# Designing a nanobody against a RecO domain protein

The target is a DNA replication/recombination mediator RecO N-terminal domain-containing protein from Lentisphaeria: MTRIRTSCIVLRQTPFRESSLIVSALAPEGRIDFLQRGARGCGKRKFPEVGLFRELAIEYRPPDAKSTFFSVRDPEVRTVFDSIALHTEPYLAACELAGFLHANTHPMVESAQTYRAFRTLLSHYTQSEEVEPWKMLVKLAFLNENGLIPEPEREEEVLLLKYLLAASQGEEEAPPLREEYRERLGQWIDRLLHHHGFRT

The starting binder is a nanobody (VHH): QVQLQESGGGLVQPGGSLRLSCAASGSTISINAVGWYRQAPGKQREPVAISTRSGRTDYAEPVKGRFTISRDNAQNKVYLQMNSLKPEDTAVYYCWLFEYADVRQSWGQGTQVTVSS

This is the structural model for those sequences.
Amino acid sequence: MTRIRTSCIVLRQTPFRESSLIVSALAPEGRIDFLQRGARGCGKRKFPEVGLFRELAIEYRPPDAKSTFFSVRDPEVRTVFDSIALHTEPYLAACELAGFLHANTHPMVESAQTYRAFRTLLSHYTQSEEVEPWKMLVKLAFLNENGLIPEPEREEEVLLLKYLLAASQGEEEAPPLREEYRERLGQWIDRLLHHHGFRT
Amino acid sequence: QVQLQESGGGLVQPGGSLRLSCAASGSTISINAVGWYRQAPGKQREPVAISTRSGRTDYAEPVKGRFTISRDNAQNKVYLQMNSLKPEDTAVYYCWLFEYADVRQSWGQGTQVTVSS
């Protein structure tokens, strides 16, 4: 079987047995769940190669019919976003989004827009304590990738949507929206998620 | 109140060049999107060139390689350099501003560009 190379961002780590972790990560091609044996150390703990929100370069194979885990080897840390944990509000927002993405992404389901939006958010959270607009932009990119954003009625809203999506992908700066507009937009995004049955 | 004042339109032969200028007041172009639209007789107004807040540019397919949008943020002005003009470029050209903070478009009064063989 041919191994595939990709990058992914760790969403969740769950202890498994004595010294292993179940790692759930988001890649552009979908969620990748894998087992990492010995990740918690056996009394001689070193720096973990895999950590929450880290971007990894990996080689993997999809699970066969008998397994739920991808076969992953040679994980290498590409980018570290650990400094987010120094700031309470960005850390909590990133954790909430990681839970949202874990619950609503799937193996082998294209997630490239959502991946780039989450990466963009993590990059900004290392530099700023402001949670928004980045939290709502990840949700917006997720909705757009799933084809769930209704066509806006006003031309101005079409223009704004294009800009927001570009910002979510790291192609534009954060929009300088008035707070009232940002709050309304965030509420609208959350209503869309709820309407379509997504968690959170 | 936002005001956009265009200048530089006129009559030119095919293959010629024109430079349109737009002076903005009542809004700061450096934090907003700016651009140029045009409306030919009997047609709907269409985008020609847009410059986003970050400086990314987007051009309508018929004008790519021939038109260049630029801005002078210090003087609050927007320009459109139009080269290799064709008769189908004949239109009223409008300066355009999009204020992200208020989600609001503003338009100039327009300047006529005529390319006549």

The target site combines a helical face (E155, E156, L159, L160, K162, Y163, Y181) with a loop spanning E171 to R178. Numbering is sequential along each chain, with no antibody scheme. All structures and mutation effects here are computed, not measured.

Each candidate mutates the incumbent, the best binder so far, and is compared with it.

## Y to F at position 100

Q: What does Y to F at position 100, in CDR3, do?

A: Predicted binding is stronger, and this candidate becomes the incumbent. The ring keeps its packing against target Y163 and P176 and adds P175, while binder T52 and F98 gain contact with Y163. These largely nonpolar surroundings probably favor a ring without a hydroxyl.

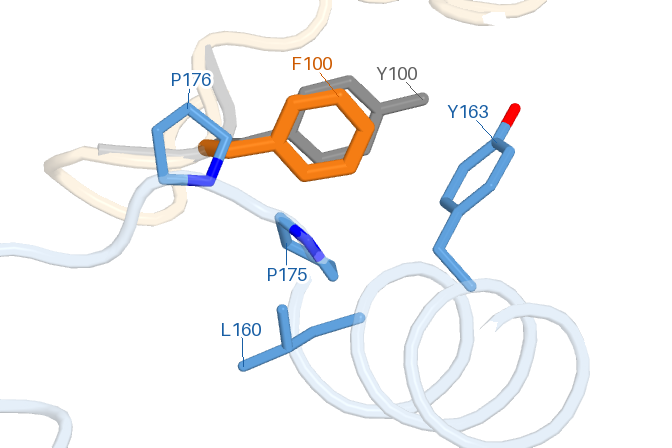
Y to F at position 100, old side chain gray and new orange, with target L160, Y163, P175 and P176 in blue. Dashes in these pictures mark polar contacts in a single prediction; the text goes by what most predictions agree on, which may be fewer bonds.

## A to V at position 33

Q: How does A to V at position 33, in CDR1, fare?

A: The modelled interaction gets stronger, so V33 joins F100 in the incumbent. Alanine only grazes target Y163, whereas valine packs against it, plausibly filling a small gap. Binder T52 loses its contact with that ring.

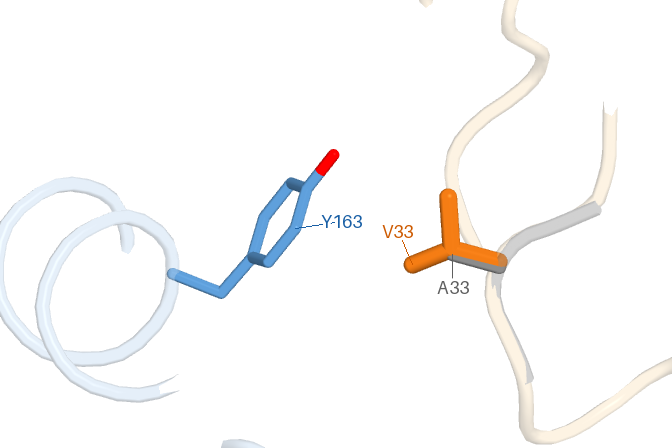
A to V at position 33, with target Y163.

## D to A at position 102

Q: What follows from D to A at position 102, in CDR3?

A: Predicted binding is about the same, and the incumbent stays. Alanine gives up the salt bridge to target R178 and finds no lasting partner, suggesting that this charge pair contributes little.

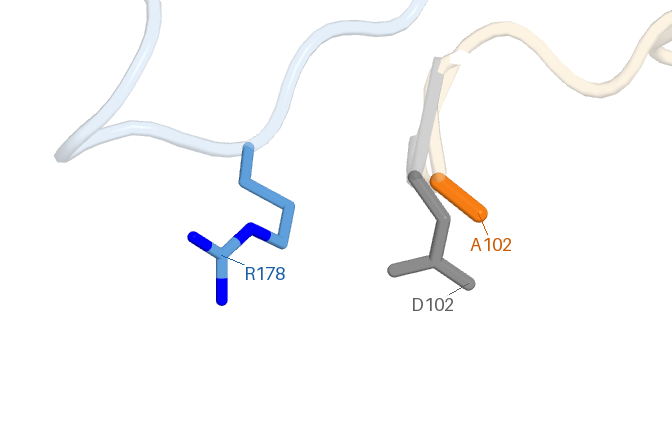
D to A at position 102, with target R178.

## R to Y at position 56

Q: What is the effect of R to Y at position 56, in CDR2?

A: The candidate is less likely to bind, by the model. The incumbent's arginine forms a salt bridge with target E171 and hydrogen bonds to its backbone, while tyrosine merely brushes E172. The ring may suit this acidic loop poorly, though that does not make arginine essential.

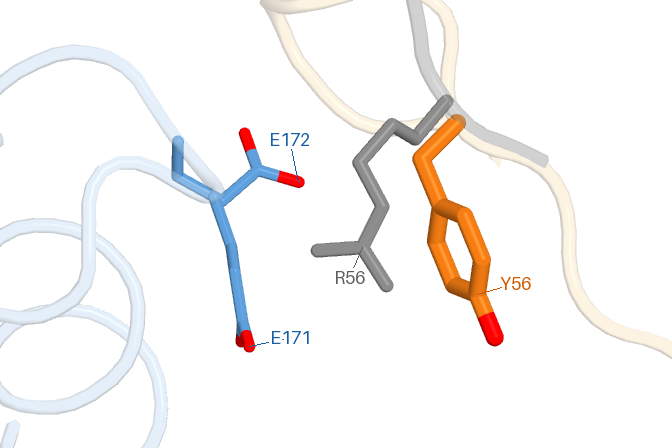
R to Y at position 56, with target E171 and E172.

## V to T at position 33 and F to Y at position 100

Q: How do V to T at position 33 and F to Y at position 100 fare together?

A: The pair is computed to be unfavorable. Threonine, valine's polar counterpart, hardly reaches target Y163, while tyrosine keeps phenylalanine's partners. Tyrosine has already done less well here, so threonine's share is unclear.

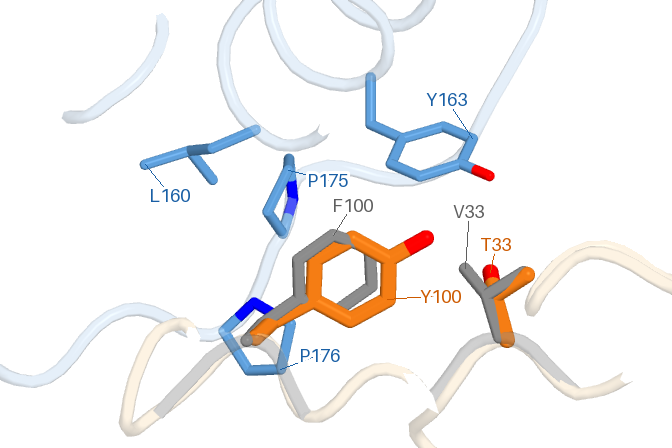
V to T at position 33 and F to Y at position 100, with target L160, Y163, P175 and P176.

## R to I at position 53

Q: What happens with R to I at position 53, in CDR2?

A: The modelled interaction is essentially unchanged, and the incumbent stands. Arginine's salt bridge to target E173, hydrogen bond to the A174 backbone and packing on P176 give way to simple contact with E173. Those interactions appear dispensable.

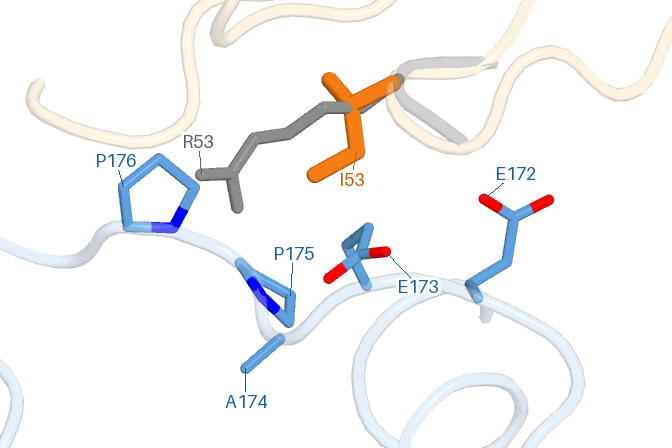
R to I at position 53, with target E172 through P176.

## F to W at position 100

Q: What does F to W at position 100 do?

A: Predicted binding is much weaker. Tryptophan adds contacts with target L160 and L177, but binder F98 loses L160 and Y163. The larger ring seems to crowd out its neighbor, so touching more residues need not mean fitting better.

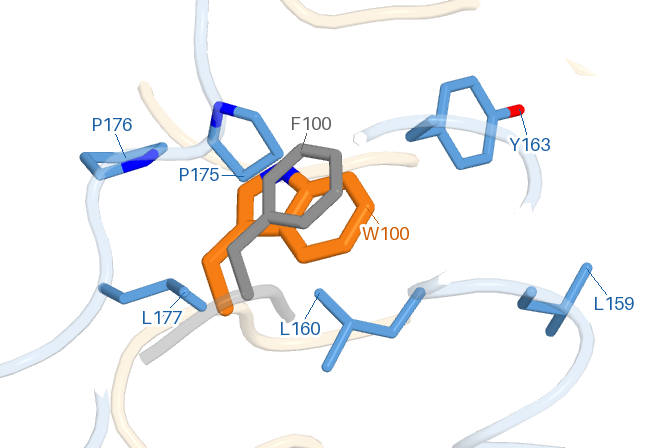
F to W at position 100, with target L159, L160, Y163 and P175 through L177.

## W to M at position 96

Q: How does the model judge W to M at position 96, in CDR3?

A: The modelled interaction gets weaker. Tryptophan rests on target L159, which methionine scarcely reaches. Binder V33 and F98 also lose Y163, although binder Y37 gains a hydrogen bond to target E155. The broad ring may support the surrounding packing.

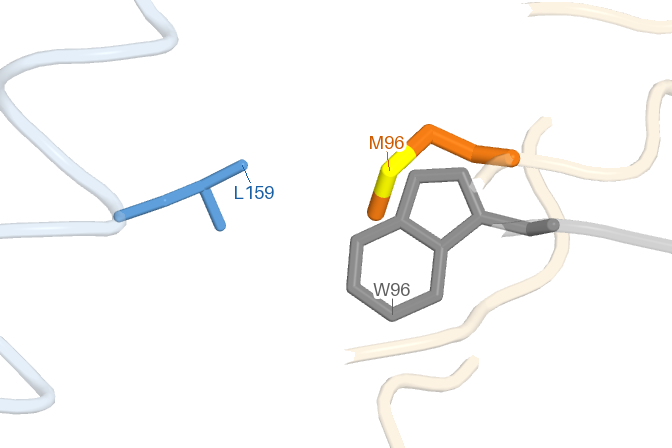
W to M at position 96, with target L159.

## R to F at position 53 and R to Y at position 56

Q: What comes of combining R to F at position 53 with R to Y at position 56?

A: This candidate is less likely to bind, by the model. F53 lies along target E173 through P176 and Y56 against E172, but both salt bridges disappear. Y56 is unfavorable alone and could account for the result.

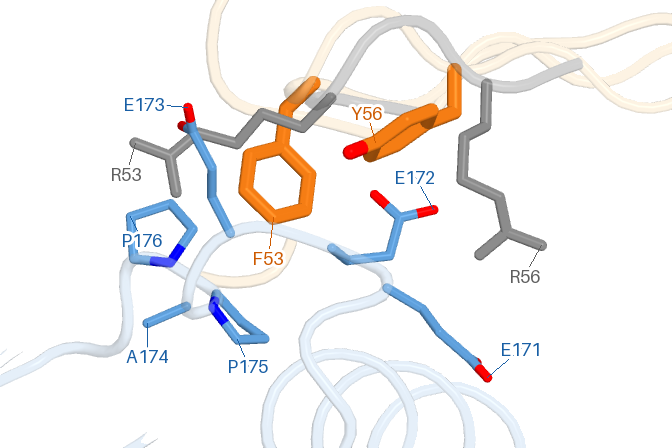
R to F at position 53 and R to Y at position 56, with target E171 through P176.

## R to G at position 53 and A to Y at position 101

Q: What about R to G at position 53 with A to Y at position 101, in CDR3?

A: Predicted binding holds level, so neither is kept. G53 has no stable contact, and Y101 trades a backbone hydrogen bond to target R178 for packing on L177 and R178. Both positions may be tolerant, or the effects may cancel.

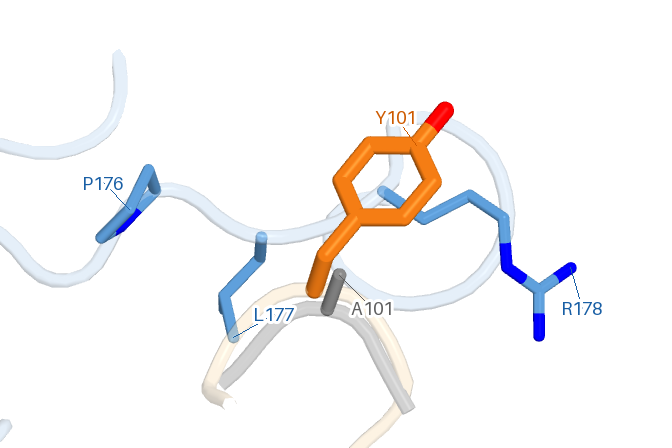
A to Y at position 101, with target P176, L177 and R178.

## Q to E at position 105

Q: How does Q to E at position 105, in CDR3, turn out?

A: It is computed to be unfavorable. Glutamine hydrogen bonds to target E155 and packs against E156 and L159. Glutamate keeps the L159 contact but puts negative charge beside both acids, which likely repel it.

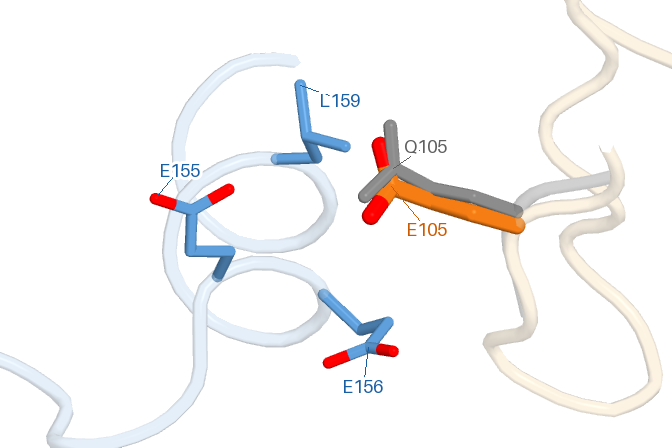
Q to E at position 105, with target E155, E156 and L159.

## F to S at position 100

Q: What follows from F to S at position 100?

A: Predicted binding is weaker. Serine hydrogen bonds to the backbone of target P176, but that apparently cannot replace the ring's packing against Y163 and both prolines.

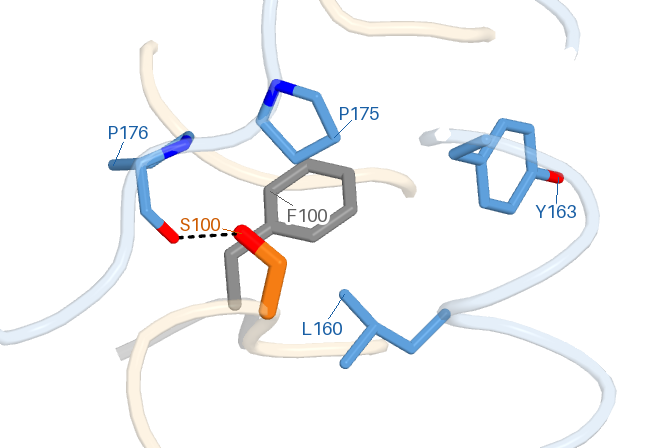
F to S at position 100, with target L160, Y163, P175 and P176.

## V to I at position 33

Q: What is the effect of V to I at position 33?

A: The modelled interaction gets weaker. Both residues pack against target Y163. Binder F98 loses that ring, but it also does so in candidates that hold level, so the contacts leave this unexplained. Isoleucine may simply be too large.

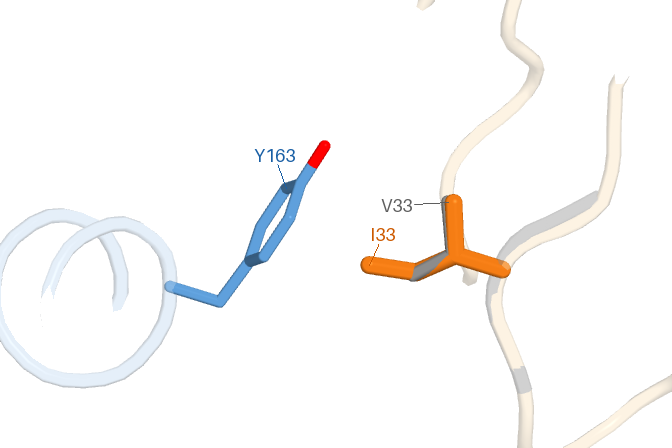
V to I at position 33, with target Y163.

## F to L at position 100

Q: How does F to L at position 100 compare?

A: The candidate is about as likely to bind, by the model, and F100 stays. Leucine retains target Y163 and P176 while losing P175. Moderate hydrophobic bulk seems to matter more than aromaticity.

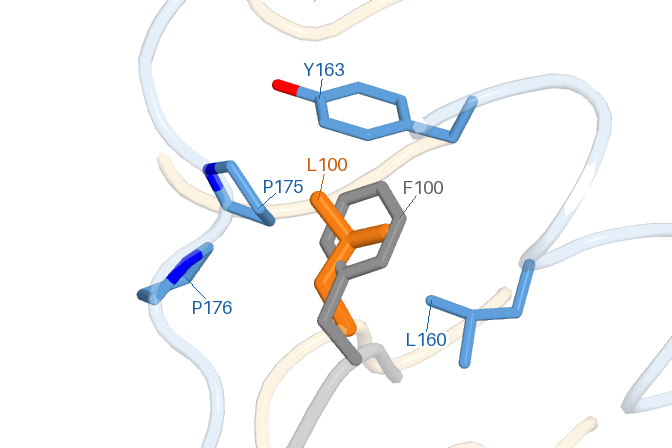
F to L at position 100, with target L160, Y163, P175 and P176.

## F to H at position 98

Q: What happens with F to H at position 98, in CDR3?

A: Predicted binding is far weaker, and the model cannot place the binder reliably. Phenylalanine spans target E156, L159, L160 and Y163. Histidine's smaller, polar ring presumably suits the leucines poorly, though its contacts are unknown.

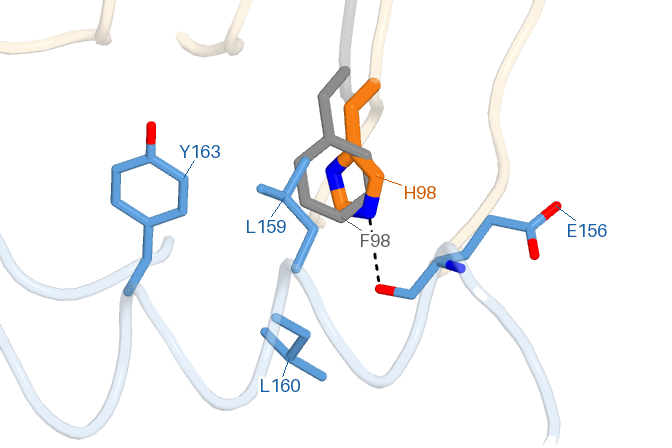
F to H at position 98, with target E156, L159, L160 and Y163.

## R to T at position 56 and F to W at position 100

Q: How do R to T at position 56 and F to W at position 100 fare together?

A: The combination is computed to be strongly unfavorable. Threonine only skims target E171 and E172, and tryptophan again reaches L160 as binder F98 loses it. W100 alone gives a large predicted drop, so little can be concluded about T56.

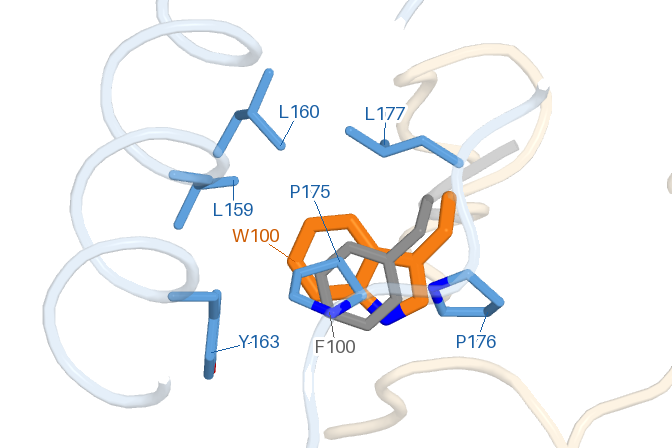
F to W at position 100, with target L159, L160, Y163 and P175 through L177.

## I to T at position 50 and R to P at position 56

Q: What comes of I to T at position 50 with R to P at position 56, both in CDR2?

A: Predicted binding is stronger, and both mutations enter the incumbent. Position 50 still only grazes target Y163, and proline abandons arginine's contacts with E171. Meanwhile binder T52 regains Y163 and F100 gains L160. CDR2 may settle differently, but neither mutation is tested alone, so neither can take the credit.

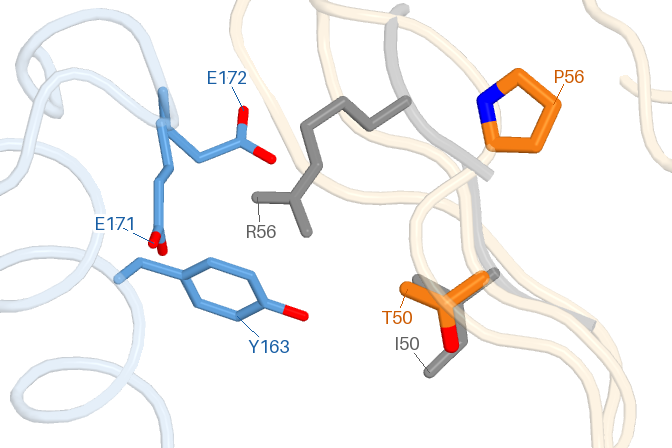
I to T at position 50 and R to P at position 56, with target Y163, E171 and E172.

## What the predictions favor

The best design carries V33, T50, P56 and F100, with a confidently modelled interface and much stronger predicted binding than the start: QVQLQESGGGLVQPGGSLRLSCAASGSTISINVVGWYRQAPGKQREPVATSTRSGPTDYAEPVKGRFTISRDNAQNKVYLQMNSLKPEDTAVYYCWLFEFADVRQSWGQGTQVTVSS

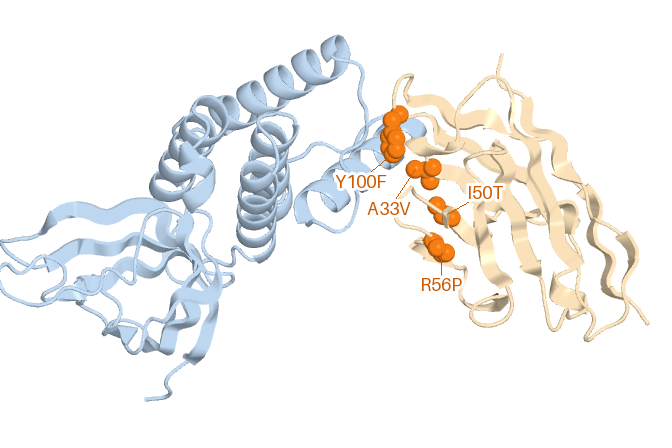
The final complex, target pale blue and binder pale orange, with side chains that differ from the start as orange spheres.

The predictions favor a closely fitted hydrophobic core against target L159, L160, Y163, P175 and P176. On the binder, that means tryptophan at 96, phenylalanine at 98, phenylalanine or leucine at 100, and valine at 33. Neutral glutamine suits position 105, beside target E155 and E156.

The salt bridges from binder positions 53 and 102 appear optional, and the one from 56 can go when P56 accompanies T50. Binder T52 and S54 hydrogen bond to target E172, D58 pairs with K162, and V103 packs against L160 and Y181, but these positions are untested.

The predictions argue against oversized core residues (W100, I33), smaller or more polar ones (M96, H98, S100, Y100), tyrosine at 56, and negative charge at 105.